# Mutating a nanobody against nitrogen regulatory protein P-II

Target, P-II from Sphingomonadales: MIETTPRERIEVLVDAPLAPRLADMAEAAGITGHTLIRTESGRGRHGDWSEDLISGATAKYIFLTIANPDRAETFLQMIAPLLDSHGLVVLRSTVDVIRPERF

Starting nanobody: QVQLQESGGGLVQAGGSLRLSCAKSGRTSDLIAMGWFRQAPGKEREFVAAILWSSGHANYADSVKGRFTILRDKGMNTAYLQMNSLEPEDTAVYYCAALDLNTETGDPPLFWGQGTQVTVSS

The two are predicted to dock like this:
């Protein structure tokens, strides 16, 4: 029987220059790990973006982390001032994790 | 421009209590959160507690839950860490941290204090 524990998965679509700030904010919330997923291209409400800088668009990453609910809520409230000013797209979901001591 | 003034450390016997304080100076009102980390000799720095400035919501490391309480005084721009039931394993340098979105600098928004020593004797 595999035991699972709920955790919060947070994904933030963010311009490449802002990604280090998200890491700092996650650290401030007590979150010890994250993954940056480089995206190839996409389309948003205010235009397209691409890894190919010839178009002039800024590359975007998905900042991914999984944390207990208290730390996830803290992190989400920390980034709230950036939602409109920097156009962040933020997803939160509850996931069951295997081996929860790692999160 | 942002500076953190820490105080309240010292030597205490096991089972005792200490209260750390951290006052933020500077002209911005973009303070989002304050908290504490600690580093014991030979160990990595670890998260202790943080409090959101607007809501007052706090979260804690599992190792300190129920013993430590983080509080804030918005009027004084000061956070407090009340540490009760101290154990020798709590011995460390405690660093205050502040998350402040000071857009004028463009620098990372996380600012650190110089640290204060807490020593718990057995």

The site is largely helical. The nanobody's CDR3 lies against target R21, M25, A28, M78, P81 and L82, and CDR1 also reaches M78. CDR2 meets target D70, T74, Q77 and M78, while the framework covers target E27, A29, G30 and R71. Numbering is sequential along each chain, not by an antibody scheme.

All structures and binding effects here are computed, not measured. Each round mutates the parent sequence, the best nanobody so far.

## Round 1: L99M

Can methionine stand in for this CDR3 leucine?

Prediction: Predicted affinity falls. L99 packs against target M25 and M78, whereas the mutant has no reliable pose. Methionine is also hydrophobic, so leucine's branched shape may matter.

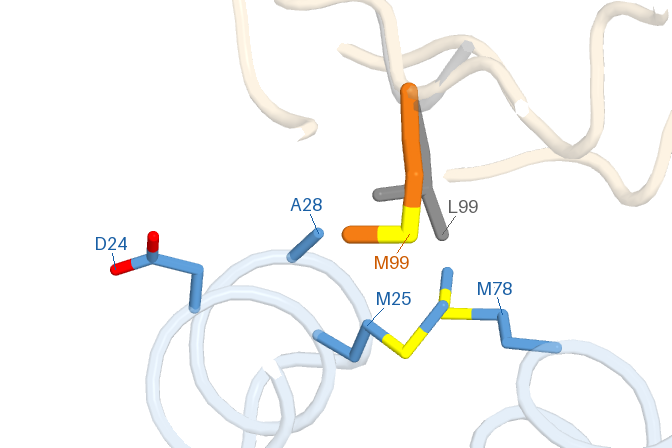
L99M near target M25 and M78, with the old side chain gray, the new one orange and target residues blue. Only one of the repeated predictions is pictured each time, with dashes for its possible hydrogen bonds; a bond that most other predictions lack is treated as absent in the text.

## Round 2: L99R

What about arginine at the same position?

Prediction: The mutant underperforms in silico. Its placement is uncertain, but a charged group would plausibly suit the two target methionines poorly.

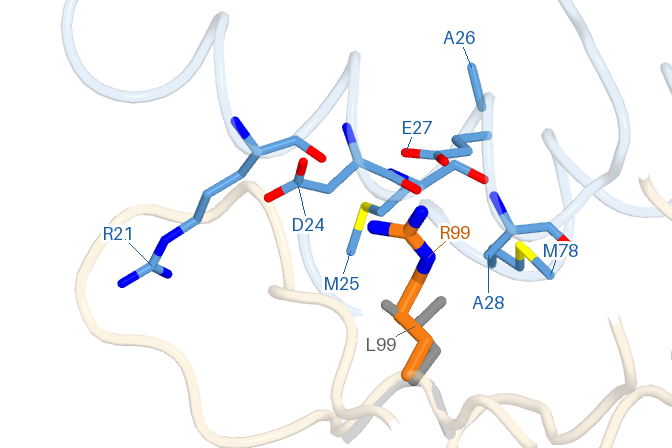
L99R overlaid on the parent pose, near target D24, M25 and M78.

## Round 3: H57L/P108L

What do two leucines do at the interface's edges?

Prediction: Predicted binding is reduced. Binder H57 only grazes target D70 and T74, and binder P108 grazes D24. With no dependable model of the mutant, these faint contacts explain little.

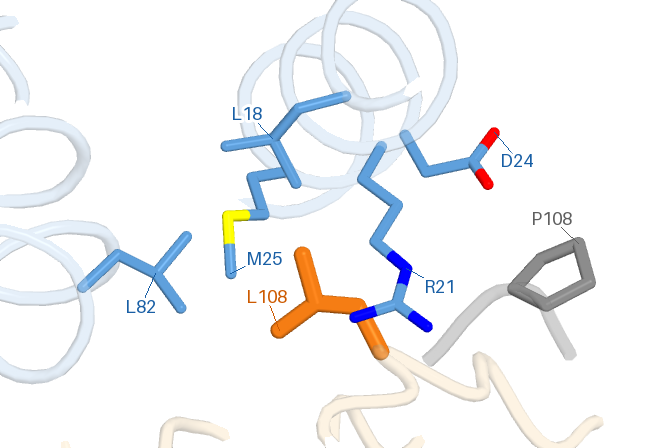
P108L overlaid on the parent pose, near target R21, D24 and M25.

## Round 4: N59H/L99M

How does L99M fare alongside a CDR2 histidine?

Prediction: The predicted effect is negative. Binder N59 rests on target D70 in the parent, but the mutant cannot be placed with confidence. L99M already underperforms alone, leaving histidine's role unclear.

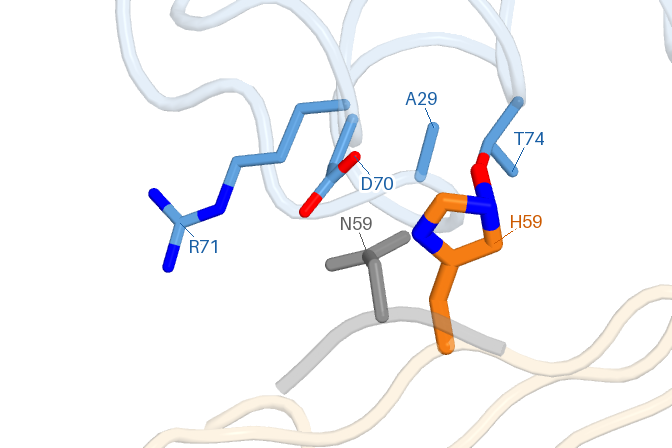
N59H near target A29, D70 and R71.

## Round 5: I32Y/L52Q

Can more polar side chains replace this aliphatic pair?

Prediction: The pair underperforms in silico. Both original residues touch target M78, and binder L52 also meets T74 and Q77. No clear pose emerges; either mutation might disturb the nonpolar cover over M78.

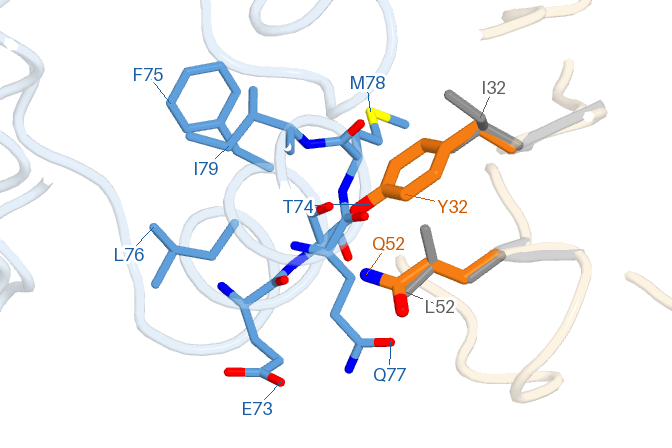
I32Y/L52Q overlaid on the parent pose, near target T74, Q77 and M78.

## Round 6: P109R

What happens when this CDR3 proline becomes arginine?

Prediction: Predicted affinity rises sharply, and P109R enters the parent sequence. Like proline, the arginine packs against target R21, now bringing like charges together. Binder P108 gains contacts with target R21, M25 and L82, while binder L101 leaves M25. Removing proline's backbone constraint may let the loop settle better.

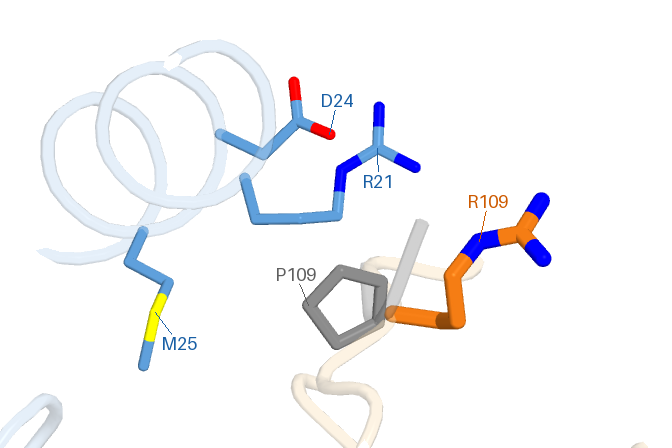
P109R near target R21, D24 and M25.

## Round 7: L99F

Is there room for an aromatic ring at 99?

Prediction: Predicted binding is greatly reduced. Phenylalanine still touches target M25 and M78, but binder L52 loses M78 and binder L110 loses D24. Despite new contacts elsewhere, the ring seems to unsettle a fit suited to leucine.

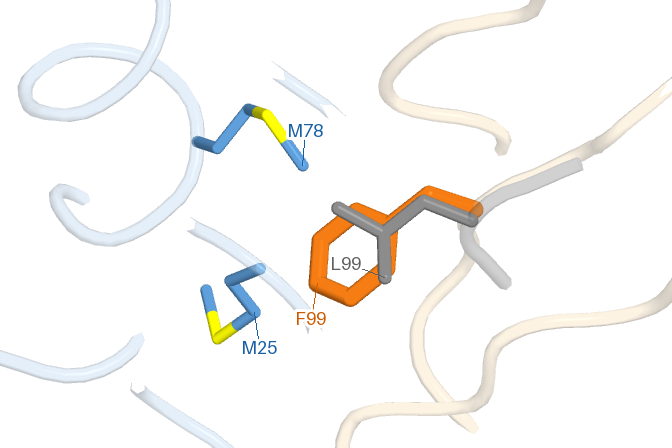
L99F beside target M25 and M78.

## Round 8: L52F/G106D

How do a CDR2 ring and a CDR3 acid combine?

Prediction: Predicted affinity falls steeply. In the parent, L52 lies on target T74, Q77 and M78, and G106 skims target L82 and H86. The mutant's pose is unresolved, and either added bulk or added charge could be responsible.

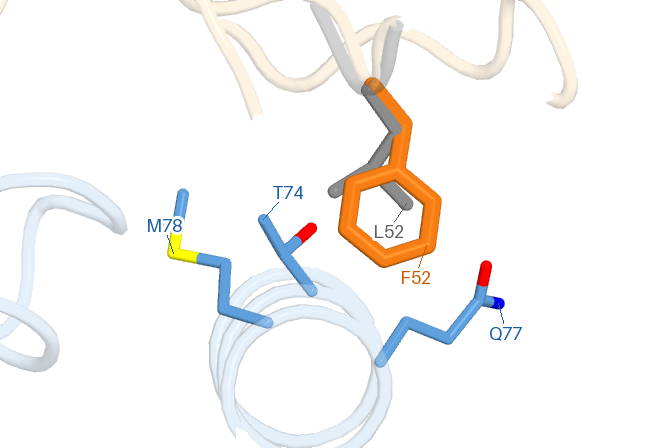
L52F overlaid on the parent pose, near target T74, Q77 and M78.

## Round 9: H57F/G106Q

What follows from phenylalanine at 57 and glutamine at 106?

Prediction: The pair outperforms the parent in silico and is carried forward. Where histidine brushed target T74, F57 packs against D70 and E73. Q106 turns a glancing contact into hydrogen bonds with target S85 and, through backbone, H86. Binder S55 and P108 gain hydrogen bonds to target Q77 and R21, respectively, though binder F47 loses R71. Both edges appear better engaged, but the credit cannot be divided.

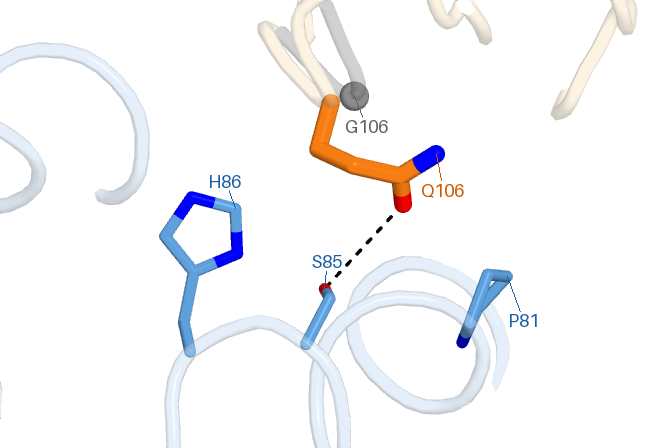
G106Q near target P81, S85 and H86.

## Round 10: L99G/L110I

What if one CDR3 leucine becomes glycine and another isoleucine?

Prediction: The predicted effect is strongly negative, with no trustworthy pose. Glycine removes the side chain covering target M25 and M78, a plausible cost. Isoleucine may also alter packing on target D24 and A28.

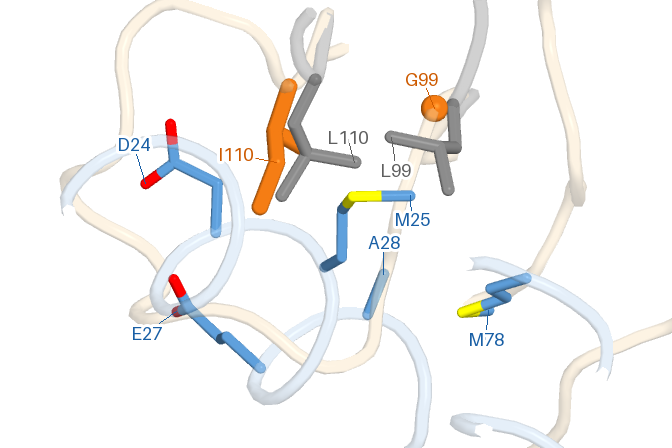
L99G/L110I overlaid on the parent pose, near target D24, M25, A28 and M78.

## Round 11: P108L

How does leucine at 108 behave on its own?

Prediction: Predicted affinity falls. Proline packs against target L18, R21, M25 and L82. Leucine keeps the backbone hydrogen bond to R21 and reaches P81, but loses packing on L18 and R21. Binder I32 and L52 also leave target M78, suggesting that proline helps position the wider interface.

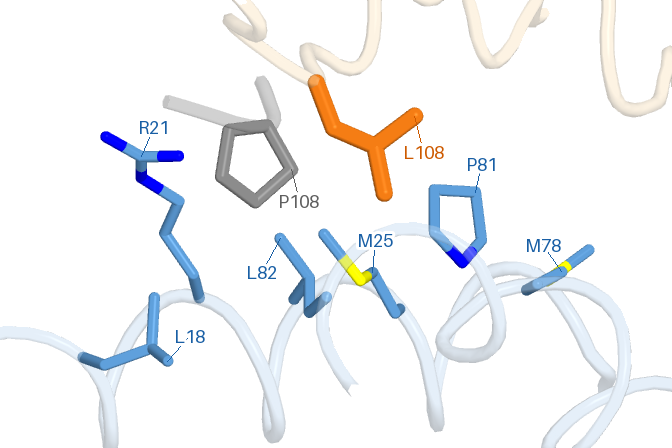
P108L near target L18, R21, M25 and L82.

## Round 12: L52I

Does moving this side chain's branch point matter?

Prediction: Predicted binding is improved, and L52I joins the parent sequence. Isoleucine retains target T74, Q77 and M78, while binder A33 gains a contact with M78. Branching nearer the backbone may permit a snugger fit.

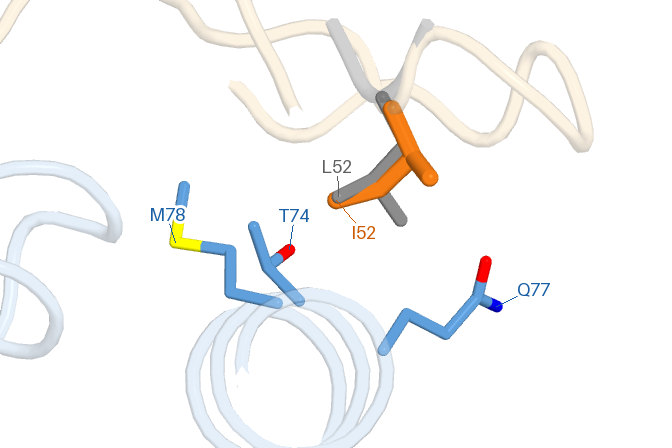
L52I beside target T74, Q77 and M78.

## Round 13: N59T/L110H

What do threonine at 59 and histidine at 110 bring?

Prediction: The mutant underperforms in silico. Threonine loses asparagine's hydrogen bond to the target A29 backbone and trades R71 for T74. Histidine keeps target A28 but loses D24, and binder R109 stops packing on R21. Either mutation could account for the decline.

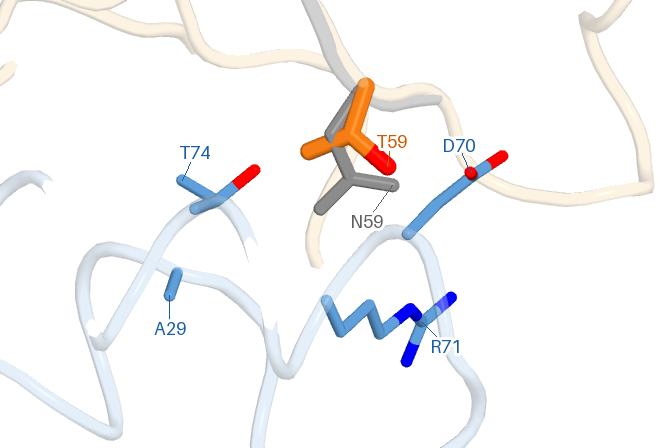
N59T near target A29, D70, R71 and T74.

## Round 14: D30R/N102D

Do charge changes outside the contact area register?

Prediction: Predicted binding is essentially unchanged, so the parent stays. Neither original residue touches the target consistently. Binder R30 now reaches target P81, to no evident benefit, and D102 still lacks a steady partner.

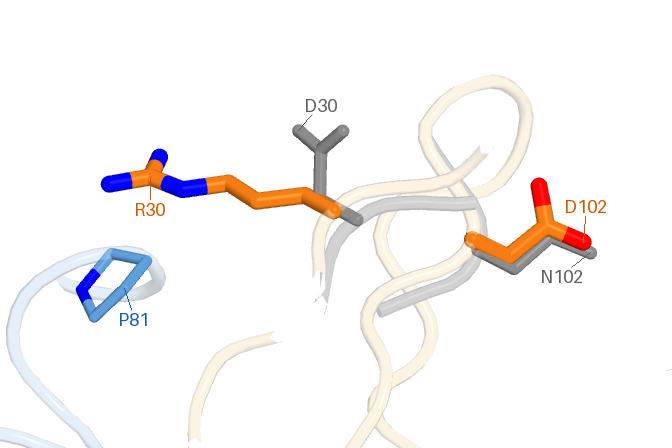
D30R/N102D, shown with target P81.

## Round 15: P108D

How does an acid at 108 fare beside target R21?

Prediction: The predicted effect is negative. Aspartate forms a salt bridge with R21 and still touches M25, but gives up target L18 and L82. Binder Q106 swaps its backbone hydrogen bond from target H86 to R21. Proline's shape and rigidity seem worth more than the charge pair.

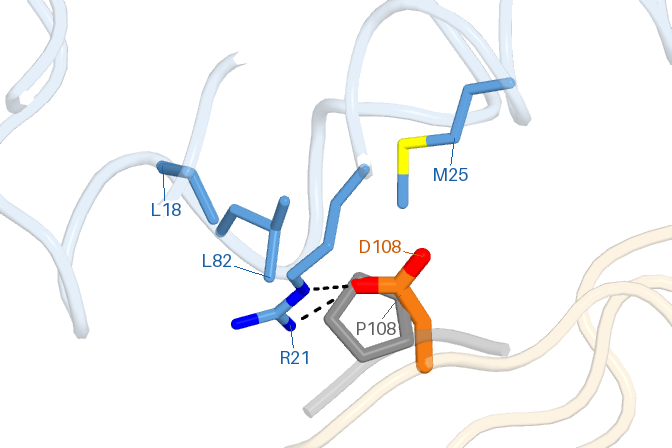
P108D near target L18, R21, M25 and L82.

## Round 16: N59Y

Can tyrosine take over from asparagine at 59?

Prediction: Predicted affinity drops markedly. Tyrosine keeps target D70 and R71 and hydrogen-bonds to R71, but the bond to the A29 backbone disappears, as it does with threonine. Binder I52 also loses target T74. Asparagine's size and amide probably suit this spot.

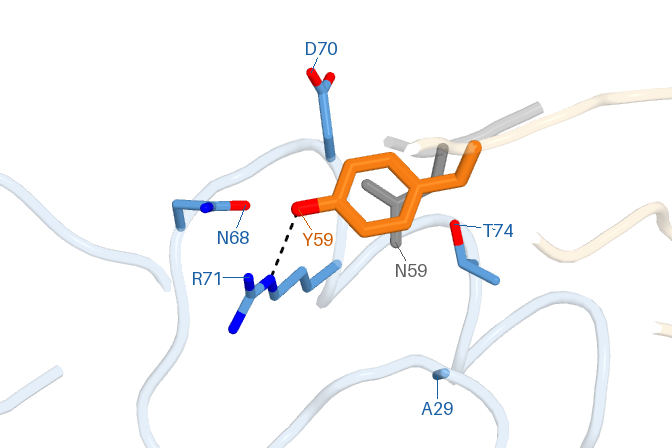
N59Y near target A29, D70, R71 and T74.

## Round 17: D107E/R109Y

What about a longer acid at 107 with tyrosine at 109?

Prediction: The pair performs about like the parent in silico and is not adopted. Glutamate preserves aspartate's salt bridge with target R21. Tyrosine still packs on R21 and replaces the like-charge encounter with a hydrogen bond, without a net gain.

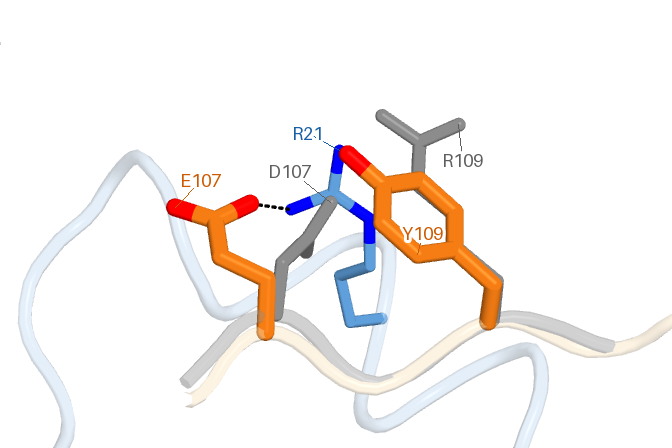
D107E/R109Y beside target R21.

## Round 18: R109Y

And tyrosine at 109 alone?

Prediction: The predicted effect is neutral, and the parent is retained. Packing on target R21 persists and the like-charge pairing goes, but so does binder D107's salt bridge. Positive charge at 109 appears dispensable.

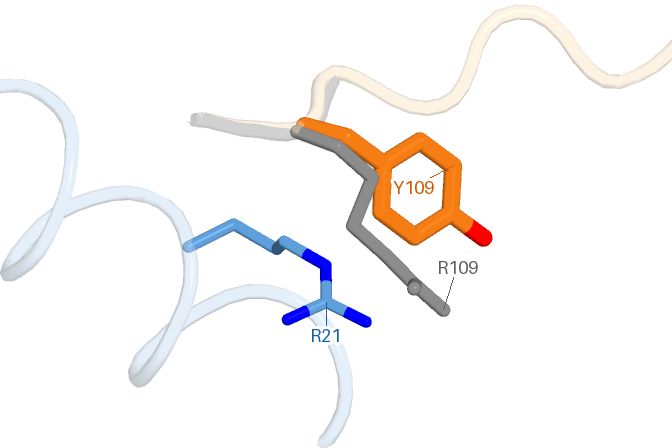
R109Y beside target R21.

## The resulting nanobody

The best design carries L52I/H57F/G106Q/P109R. It far outperforms the start in silico, with a confidently modelled interface.

Final sequence: QVQLQESGGGLVQAGGSLRLSCAKSGRTSDLIAMGWFRQAPGKEREFVAAIIWSSGFANYADSVKGRFTILRDKGMNTAYLQMNSLEPEDTAVYYCAALDLNTETQDPRLFWGQGTQVTVSS

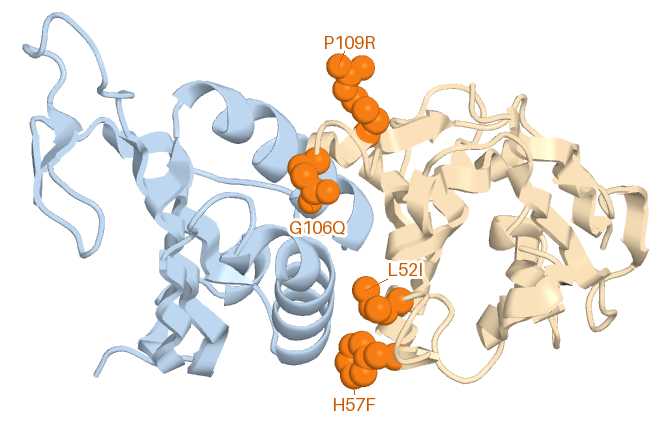
The final complex, with the target pale blue, the binder pale orange and side chains differing from the start as orange spheres.

## What this target wants

The predictions favor compact nonpolar packing around target M25 and M78: binder L99, I52 and I32, with P108 extending the cover to target L18 and L82. Framework F37 and F47, with binder L110, cover target D24 and E27 through G30.

Around that core, they favor binder N59 bonding to the target A29 backbone, and F57 together with Q106, which reach target E73/T74 and S85/H86, respectively. Beside target R21, either acid fits at 107, and arginine or tyrosine serves at 109, where proline appears limiting.

The predictions disfavor replacing L99 or P108, even with other hydrophobic residues, and placing tyrosine at 59. A new salt bridge or hydrogen bond does not appear to repay the loss of well-fitted contacts.